Researcher: The target is YaaA, an S4 domain-containing protein from Bacillaceae. Where does the binder, a nanobody, sit on it?

Modeller: On a patch of helix, strand and loop that mixes hydrophobic and acidic side chains. All structures and binding outcomes here are computed predictions, not measurements.

Researcher: The target sequence is: MEEKIEISTDYIPLGQFLKLANILESGGMIKVFLQENGVYVNDELETRRGKKLYPGDTVYVEDVGTFVVTKSAE

The starting nanobody is: EVQLLESGGGLVQPGGSLRLSCAASGFILLFYSMSWVRQAPGKGPEWVSGIDPLRGPTYYADSVKGRFTISRDNSKNTLYLQMNSLRAEDTAVYYCARHATRRESDPGGYAYRGQGTLVTVSS

Backbone model:
């Protein structure tokens, strides 16, 4: 099941996305998690919390789920 | 060094309760799928319960649903198994195990397992 995460901006950095999606609350923990485990942005491993995500991008977090970046119709 | 240390086992009467602990070191427990697996004397291993990383959906074998609860305390880097309404058939050595991730090169599935803690349910 894919979970849609709406953003109001043109893009969102991966670290902020994980916080917005309620995956992790702490920036420090997000940094460590990305360094140790990483996530898969459009099926490619990503470990950089500054990676820009745009509407239509997917983020797969192993054993948690797939999240899709969407933009509000505003 | 990755280590898992189970504790809290012991002798308990049928219908009793125990809480098992698994202290993890060398990795952040929150970031990994974790399981409790048990092995009764003379039998093969049986998966009991699991917890997914981060948001933490939990899973249970049918034989323990409603009686056992898996949880974790991230501040102590410790996994728990609360066992209620224990039965003689719950007698086993209980192990906590960390699942391998997609990035890990070990083909064996579980990356690490502790040495176990014995639970005996007997009158």
């Amino acid at each position: 099941m894919e979970e849609k995460i709406e953003i109001s901006t043109d893009y969102i950095p991966l670290g902020q996305f994980l916080k917005l999606a309620n995956i992790l609350e702490s920036g420090g923990m997000i940094k460590v998690f990305l360094q140790e485990n990483g996530v898969y942005v459009n099926d490619e491993l990503e470990t950089r919390r500054g990676k820009k995500l745009y509407p239509g991008d997917t983020v797969y977090v192993e054993d948690v789920g797939t999240f899709v970046v969407t933009k509000s119709a505003e | 060094e990755v280590q898992l240390l189970e504790s809290g086992g012991g002798l308990v009467q049928p219908g009793g309760s125990l809480r098992l602990s698994c202290a993890a070191s060398g990795f952040i427990l929150l970031f990994y799928s974790m399981s409790w697996v048990r092995q009764a004397p003379g039998k093969g291993p049986e998966w009991v319960s699991g917890i997914d990383p981060l948001r933490g959906p939990t899973y249970y074998a049918d034989s323990v649903k409603g009686r056992f609860t898996i949880s974790r305390d991230n501040s102590k880097n410790t996994l728990y198994l609360q066992m209620n309404s224990l039965r003689a058939e719950d007698t086993a050595v209980y192990y906590c195990a960390r699942h391998a991730t997609r990035r890990e090169s070990d083909p064996g599935g579980y990356a690490y397992r502790g040495q176990g803690t014995l639970v005996t349910v007997s009158s």

Numbering runs sequentially along each chain, not by an antibody scheme. Each variant builds on the best design so far, the template. Does Y32N in CDR1 help or hurt?

Modeller: It is predicted to hurt badly. Binder Y32 only grazes target E36 and N37, yet with asparagine the nanobody cannot be placed reliably. Those light contacts don't explain the loss; the ring may support the loop's shape.

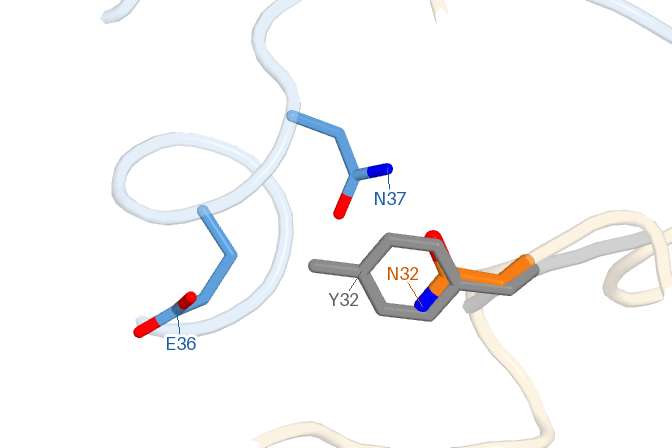
Y32N beside target E36 and N37, with the old side chain gray, the new one orange and target residues blue. In every panel, a dashed line is a polar contact in that particular model; the text counts only contacts that most of the models share.

Researcher: Does the D52T variant, in CDR2, show enhanced affinity over the template?

Modeller: Yes, predicted affinity is enhanced, and it becomes the template. Both side chains just brush target D63, while binder P53 gains contact with target V64. Removing a negative charge beside an aspartate plausibly relieves repulsion.

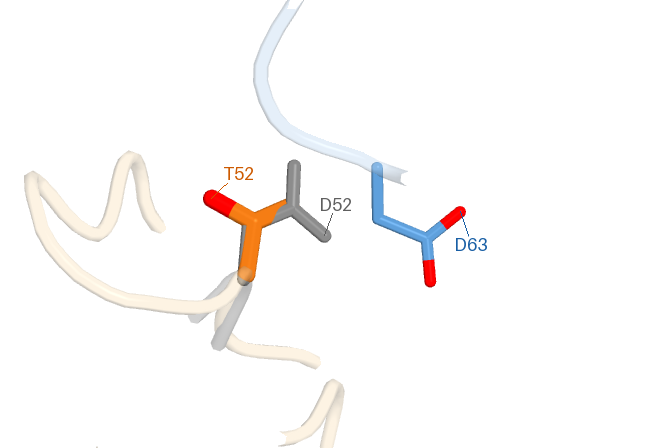
D52T beside target D63.

Researcher: If the F31N variant were made, would it lose grip on the target?

Modeller: Yes, its predicted grip would loosen greatly. In CDR1, F31 rests against target M29, V32 and F33, with a backbone hydrogen bond to target N37. Asparagine leaves no dependable binding arrangement, probably because a small polar group cannot cover that hydrophobic helix face.

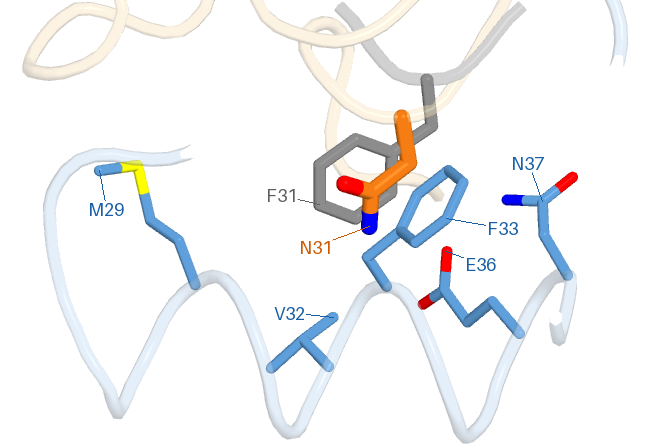
F31N with target M29, V32, F33, E36 and N37.

Researcher: Does S105G/D106N in CDR3 help or hurt?

Modeller: It helps in the prediction, and both replacements join the template. Neither position holds a lasting target contact before or after, so contacts don't explain the gain. Less negative charge or altered loop flexibility might, but the two replacements cannot be separated.

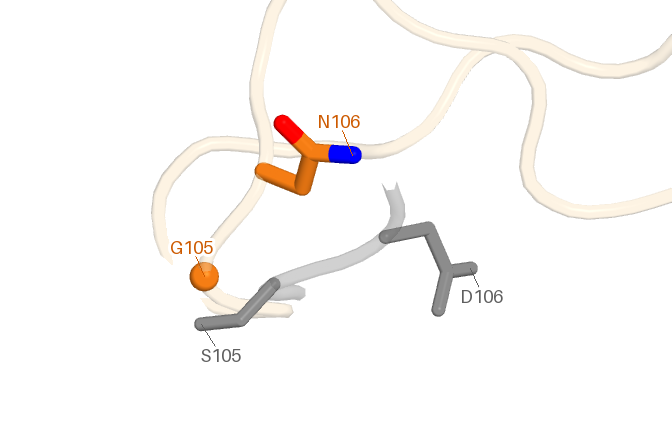
S105G/D106N, with no target residue near enough to draw.

Researcher: Does R55K in CDR2 enhance affinity?

Modeller: No, computed affinity is comparable, and the template keeps arginine. Binder R55 forms a salt bridge with target E3 and a hydrogen bond to the backbone of target A21. Lysine pairs with target E25 instead, while binder L54 loses contact with target I23. One salt bridge seems to substitute for the other.

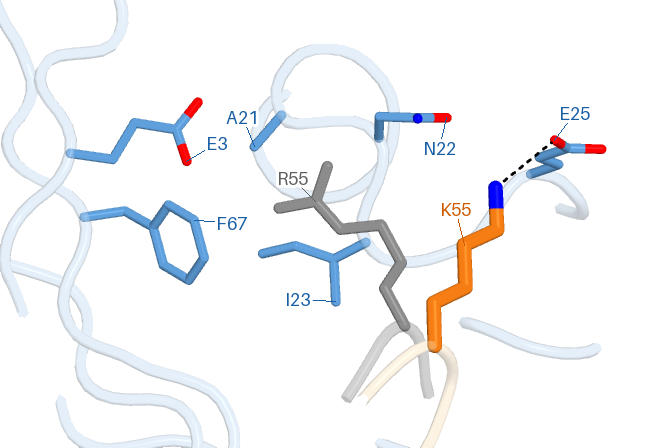
R55K with target E3, A21, I23 and E25.

Researcher: Would S33N in CDR1 loosen the grip?

Modeller: No, the modelled grip stays about the same, so serine remains. Binder S33 hydrogen-bonds to target D63, whereas asparagine simply lies against it. That particular bond appears replaceable.

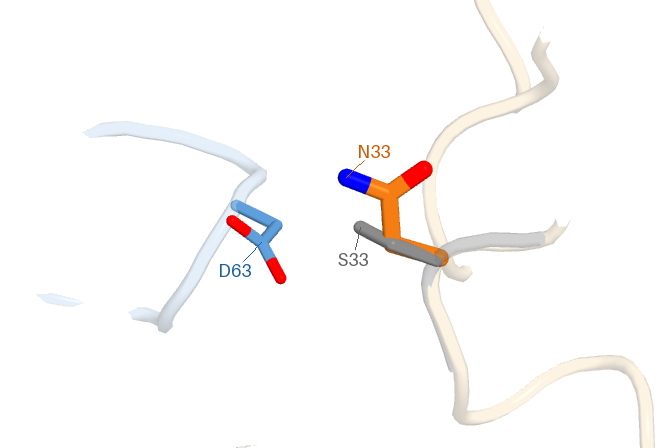
S33N beside target D63.

Researcher: Back in CDR2, does T52N help or hurt?

Modeller: It is predicted to help and is carried forward. Where threonine hardly reaches target D63, asparagine sits against it and hydrogen-bonds to its backbone. Binder F31 also gains target L24, while binder P53 loses target V64. The amide likely supplies a well-placed hydrogen bond without restoring the original negative charge.

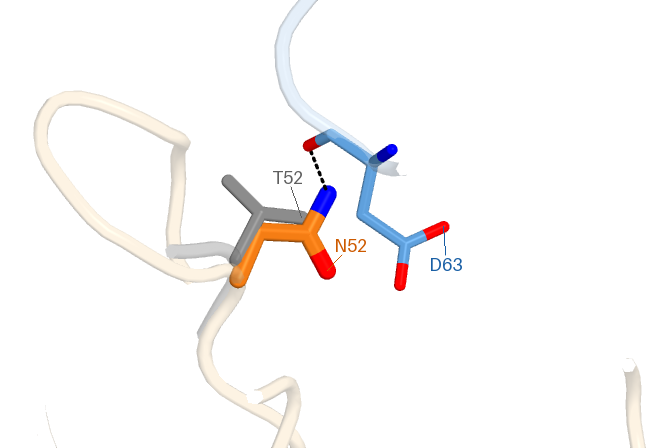
T52N beside target D63.

Researcher: Does the neighbouring replacement P53S enhance affinity?

Modeller: No, predicted affinity is diminished. Binder P53 leans on target D63, and serine trades that for a hydrogen bond to the backbone of target E62. Proline's fit, or its stiffening of CDR2, may be worth more than the new bond.

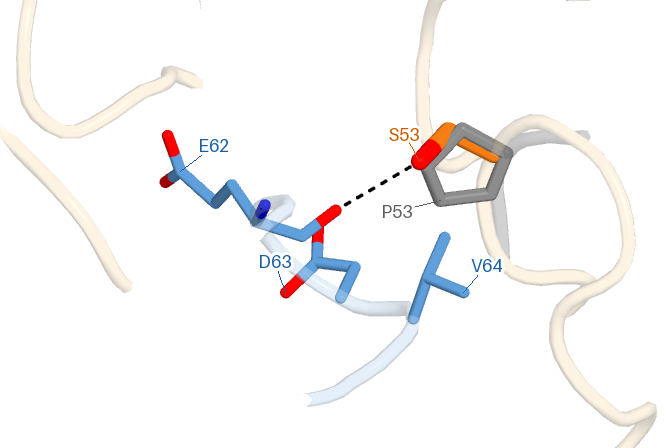
P53S with target E62, D63 and V64.

Researcher: Would P53M/R103W, spanning CDR2 and CDR3, lose grip?

Modeller: Yes, its grip is expected to loosen sharply. Methionine contacts target F33 and E62 rather than D63. Binder R103 hydrogen-bonds to the backbone of target Q35 and E36 and lies against L45, whereas tryptophan only rests on target E36 and N37. Binder R102 gains a hydrogen bond to target Y40, but the backbone bonds from binder F31 to target N37 and binder R102 to target E62 disappear. The added bulk may disturb the fit, though neither replacement can be blamed alone.

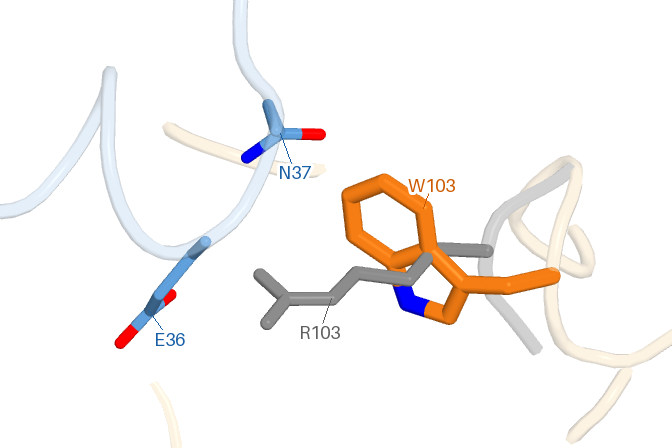
R103W near target E36 and N37, with the old binder laid onto the new pose.

Researcher: Does R55Y help or hurt?

Modeller: It hurts, by the prediction. In this template, binder R55 pairs with target E3, hydrogen-bonds to the backbone of target A21 and N22, and lies against target F67. Tyrosine keeps no stable contact, and binder F31 loses target L24. A neutral ring apparently cannot stand in for a flexible, positive side chain.

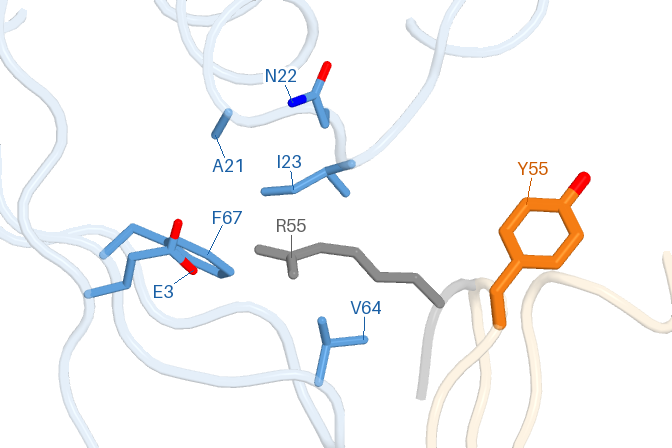
R55Y with target E3, A21, N22 and F67.

Researcher: Does the F31W variant show enhanced affinity?

Modeller: No, modelled affinity is diminished. Tryptophan retains target M29, V32 and F33 and the backbone bond to N37, but exchanges target L24 for E36. Binder P53 and R55 pick up target V64 and I23, respectively, without making up the difference. Given F31N as well, this patch seems to select for size along with hydrophobicity.

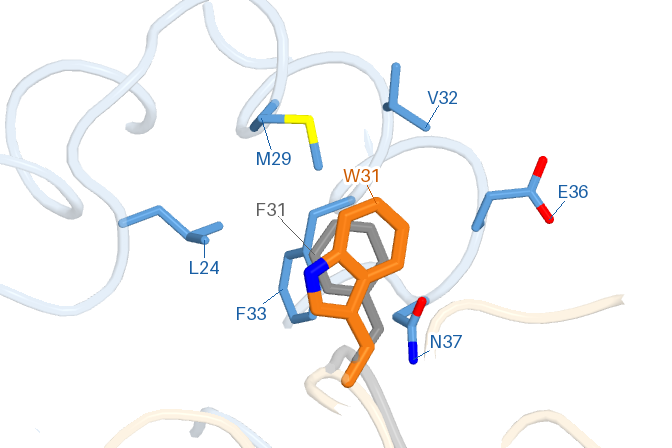
F31W with target L24, M29, V32, F33, E36 and N37.

Researcher: If T101Q/R103T were made in CDR3, would it lose grip?

Modeller: Yes, the predicted grip would be far looser. Binder T101 skims target N37 and E62, and glutamine makes a hydrogen bond to N37. But threonine at 103 gives up arginine's bonds to the backbone of target Q35 and E36, only grazing target Y40 and L45. Binder F31 also loses target L24. Lost reach and charge at 103 are plausible causes, but this pair doesn't isolate them.

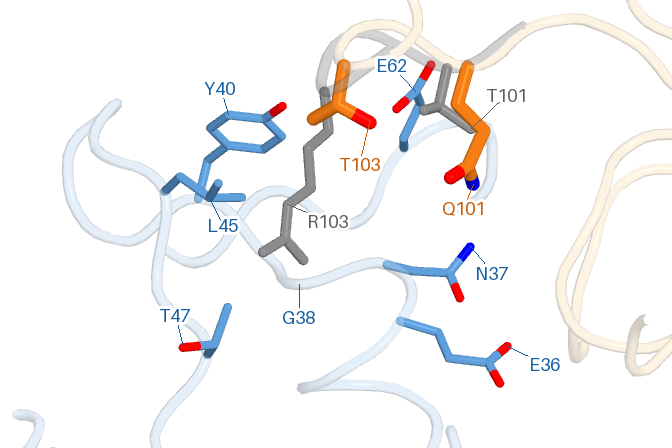
T101Q/R103T with target E36, N37, Y40, L45 and E62.

Researcher: Does P107G help or hurt?

Modeller: Neither, as predicted affinity hardly moves, and proline stays. This CDR3 position makes no persistent target contact with either residue, and its rigidity seems to matter little.

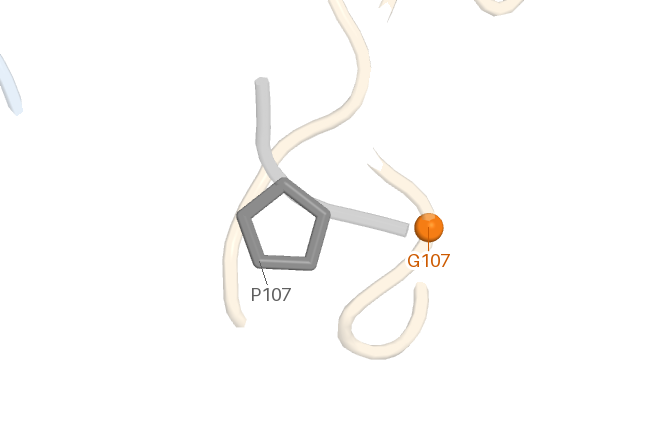
P107G, with the old binder laid onto the new pose and no target residue near enough to draw.

Researcher: Does R55S enhance affinity over the template?

Modeller: No, computed affinity is diminished. Serine merely brushes target V64, giving up arginine's contacts with target E3, A21, N22 and F67, and binder F31 again loses target L24. Since lysine is tolerated while tyrosine and serine fall short, the position likely needs a positive charge on a long side chain.

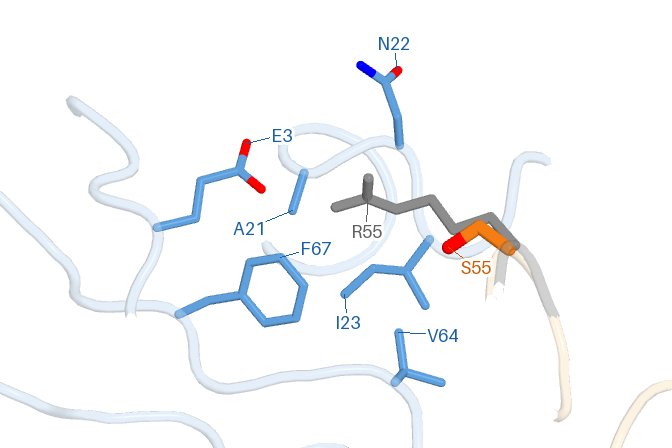
R55S with target E3, A21, N22, V64 and F67.

Researcher: Would R103K loosen the grip?

Modeller: No, the expected grip is about the same, and the template keeps arginine. Lysine preserves the hydrogen bonds to the backbone of target Q35 and E36 and the contact with target L45. Backbone carbonyls near a helix's end often welcome positive donors, which may be why either serves.

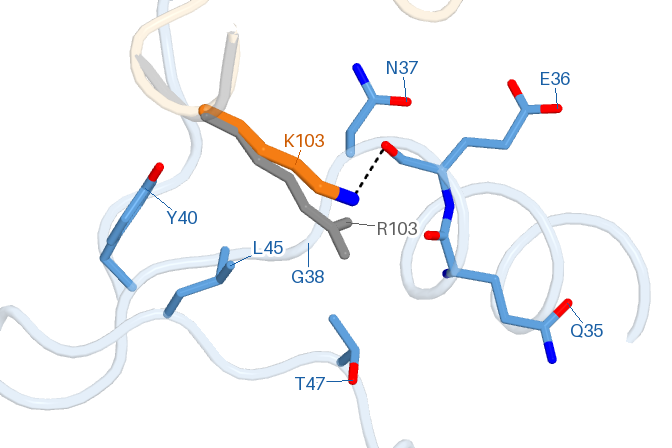
R103K with target Q35, E36 and L45.

Researcher: Does L54V/R102F help or hurt?

Modeller: It is predicted to hurt. In CDR2, L54 nestles among target I23, L24, F33 and V64, while the shorter valine reaches only I23 and V64. In CDR3, phenylalanine keeps R102's backbone bond to target E62 but loses its packing against target Y40 and Y60. Binder N52 also stops resting on target D63, though binder P53 gains target V64. Both replacements shed packing, so either could be responsible.

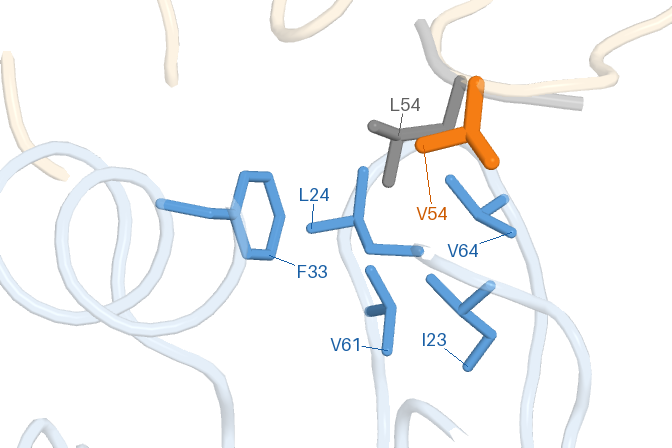
L54V with target I23, L24, F33, V61 and V64.

Researcher: Does the P53K/T101K variant show enhanced affinity?

Modeller: No, predicted affinity is diminished. Lysine at 53 keeps contact with target D63, adds target F33 and hydrogen-bonds to target N37. Lysine at 101 swaps threonine's faint contacts for a bond to the backbone of target E36. Binder Y32 also bonds to E36, and binder R103 shifts a hydrogen bond from the backbone of target Q35 to that of N37. These contacts don't explain the decline; losing proline's rigidity or partly burying the lysines might.

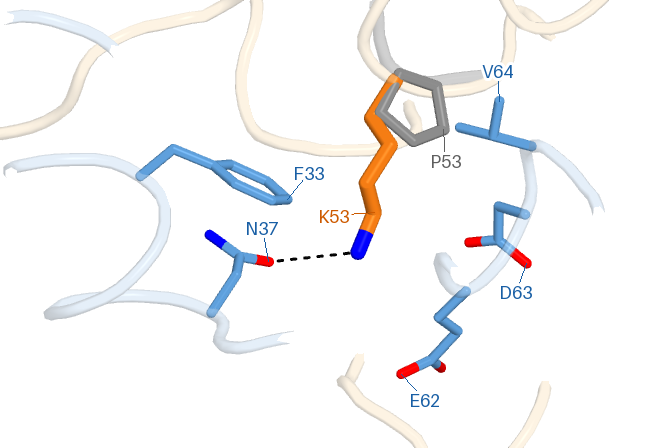
P53K with target F33, N37, E62, D63 and V64.

Researcher: Which design is best overall?

Modeller: The one carrying D52N/S105G/D106N, with position 52 reached by way of threonine. It is predicted to bind far better than the start, and its interface is modelled with confidence.

Its sequence is: EVQLLESGGGLVQPGGSLRLSCAASGFILLFYSMSWVRQAPGKGPEWVSGINPLRGPTYYADSVKGRFTISRDNSKNTLYLQMNSLRAEDTAVYYCARHATRREGNPGGYAYRGQGTLVTVSS

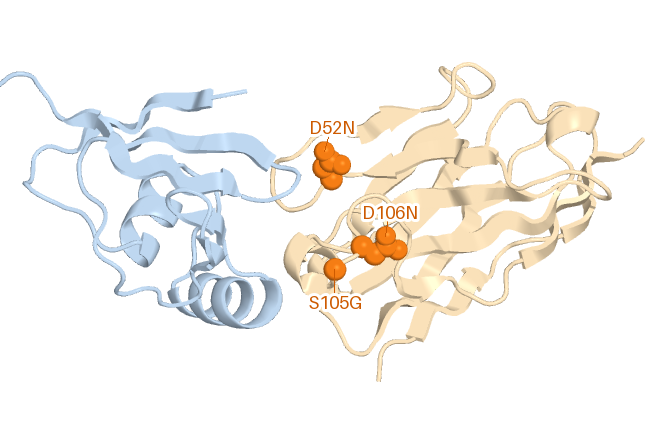
The whole final complex, with the target pale blue, the binder pale orange and side chains that differ from the start as orange spheres.

Researcher: What does this target want from a binder?

Modeller: The predictions favor a hydrophobic centre, with binder F31 against target L24, M29, V32 and F33, and binder L54 against target I23, L24, F33 and V64. Around target D63, they favor neutral binder residues: asparagine at 52, proline at 53, and serine or asparagine at 33.

They also favor long, positive side chains, arginine or lysine, at binder 55 to reach a target glutamate and at binder 103 to meet the backbone of target Q35 and E36. Binder R102 lies against target Y40 and Y60, though its contribution is never isolated, and binder G105 and N106 are supported only as a pair.

In the binder, they argue against an acid at 52, a small polar or oversized residue at 31, a neutral one at 55, and giving up P53 or swapping Y32 for asparagine. An added hydrogen bond is no guarantee of stronger predicted binding when it costs existing packing or loop shape.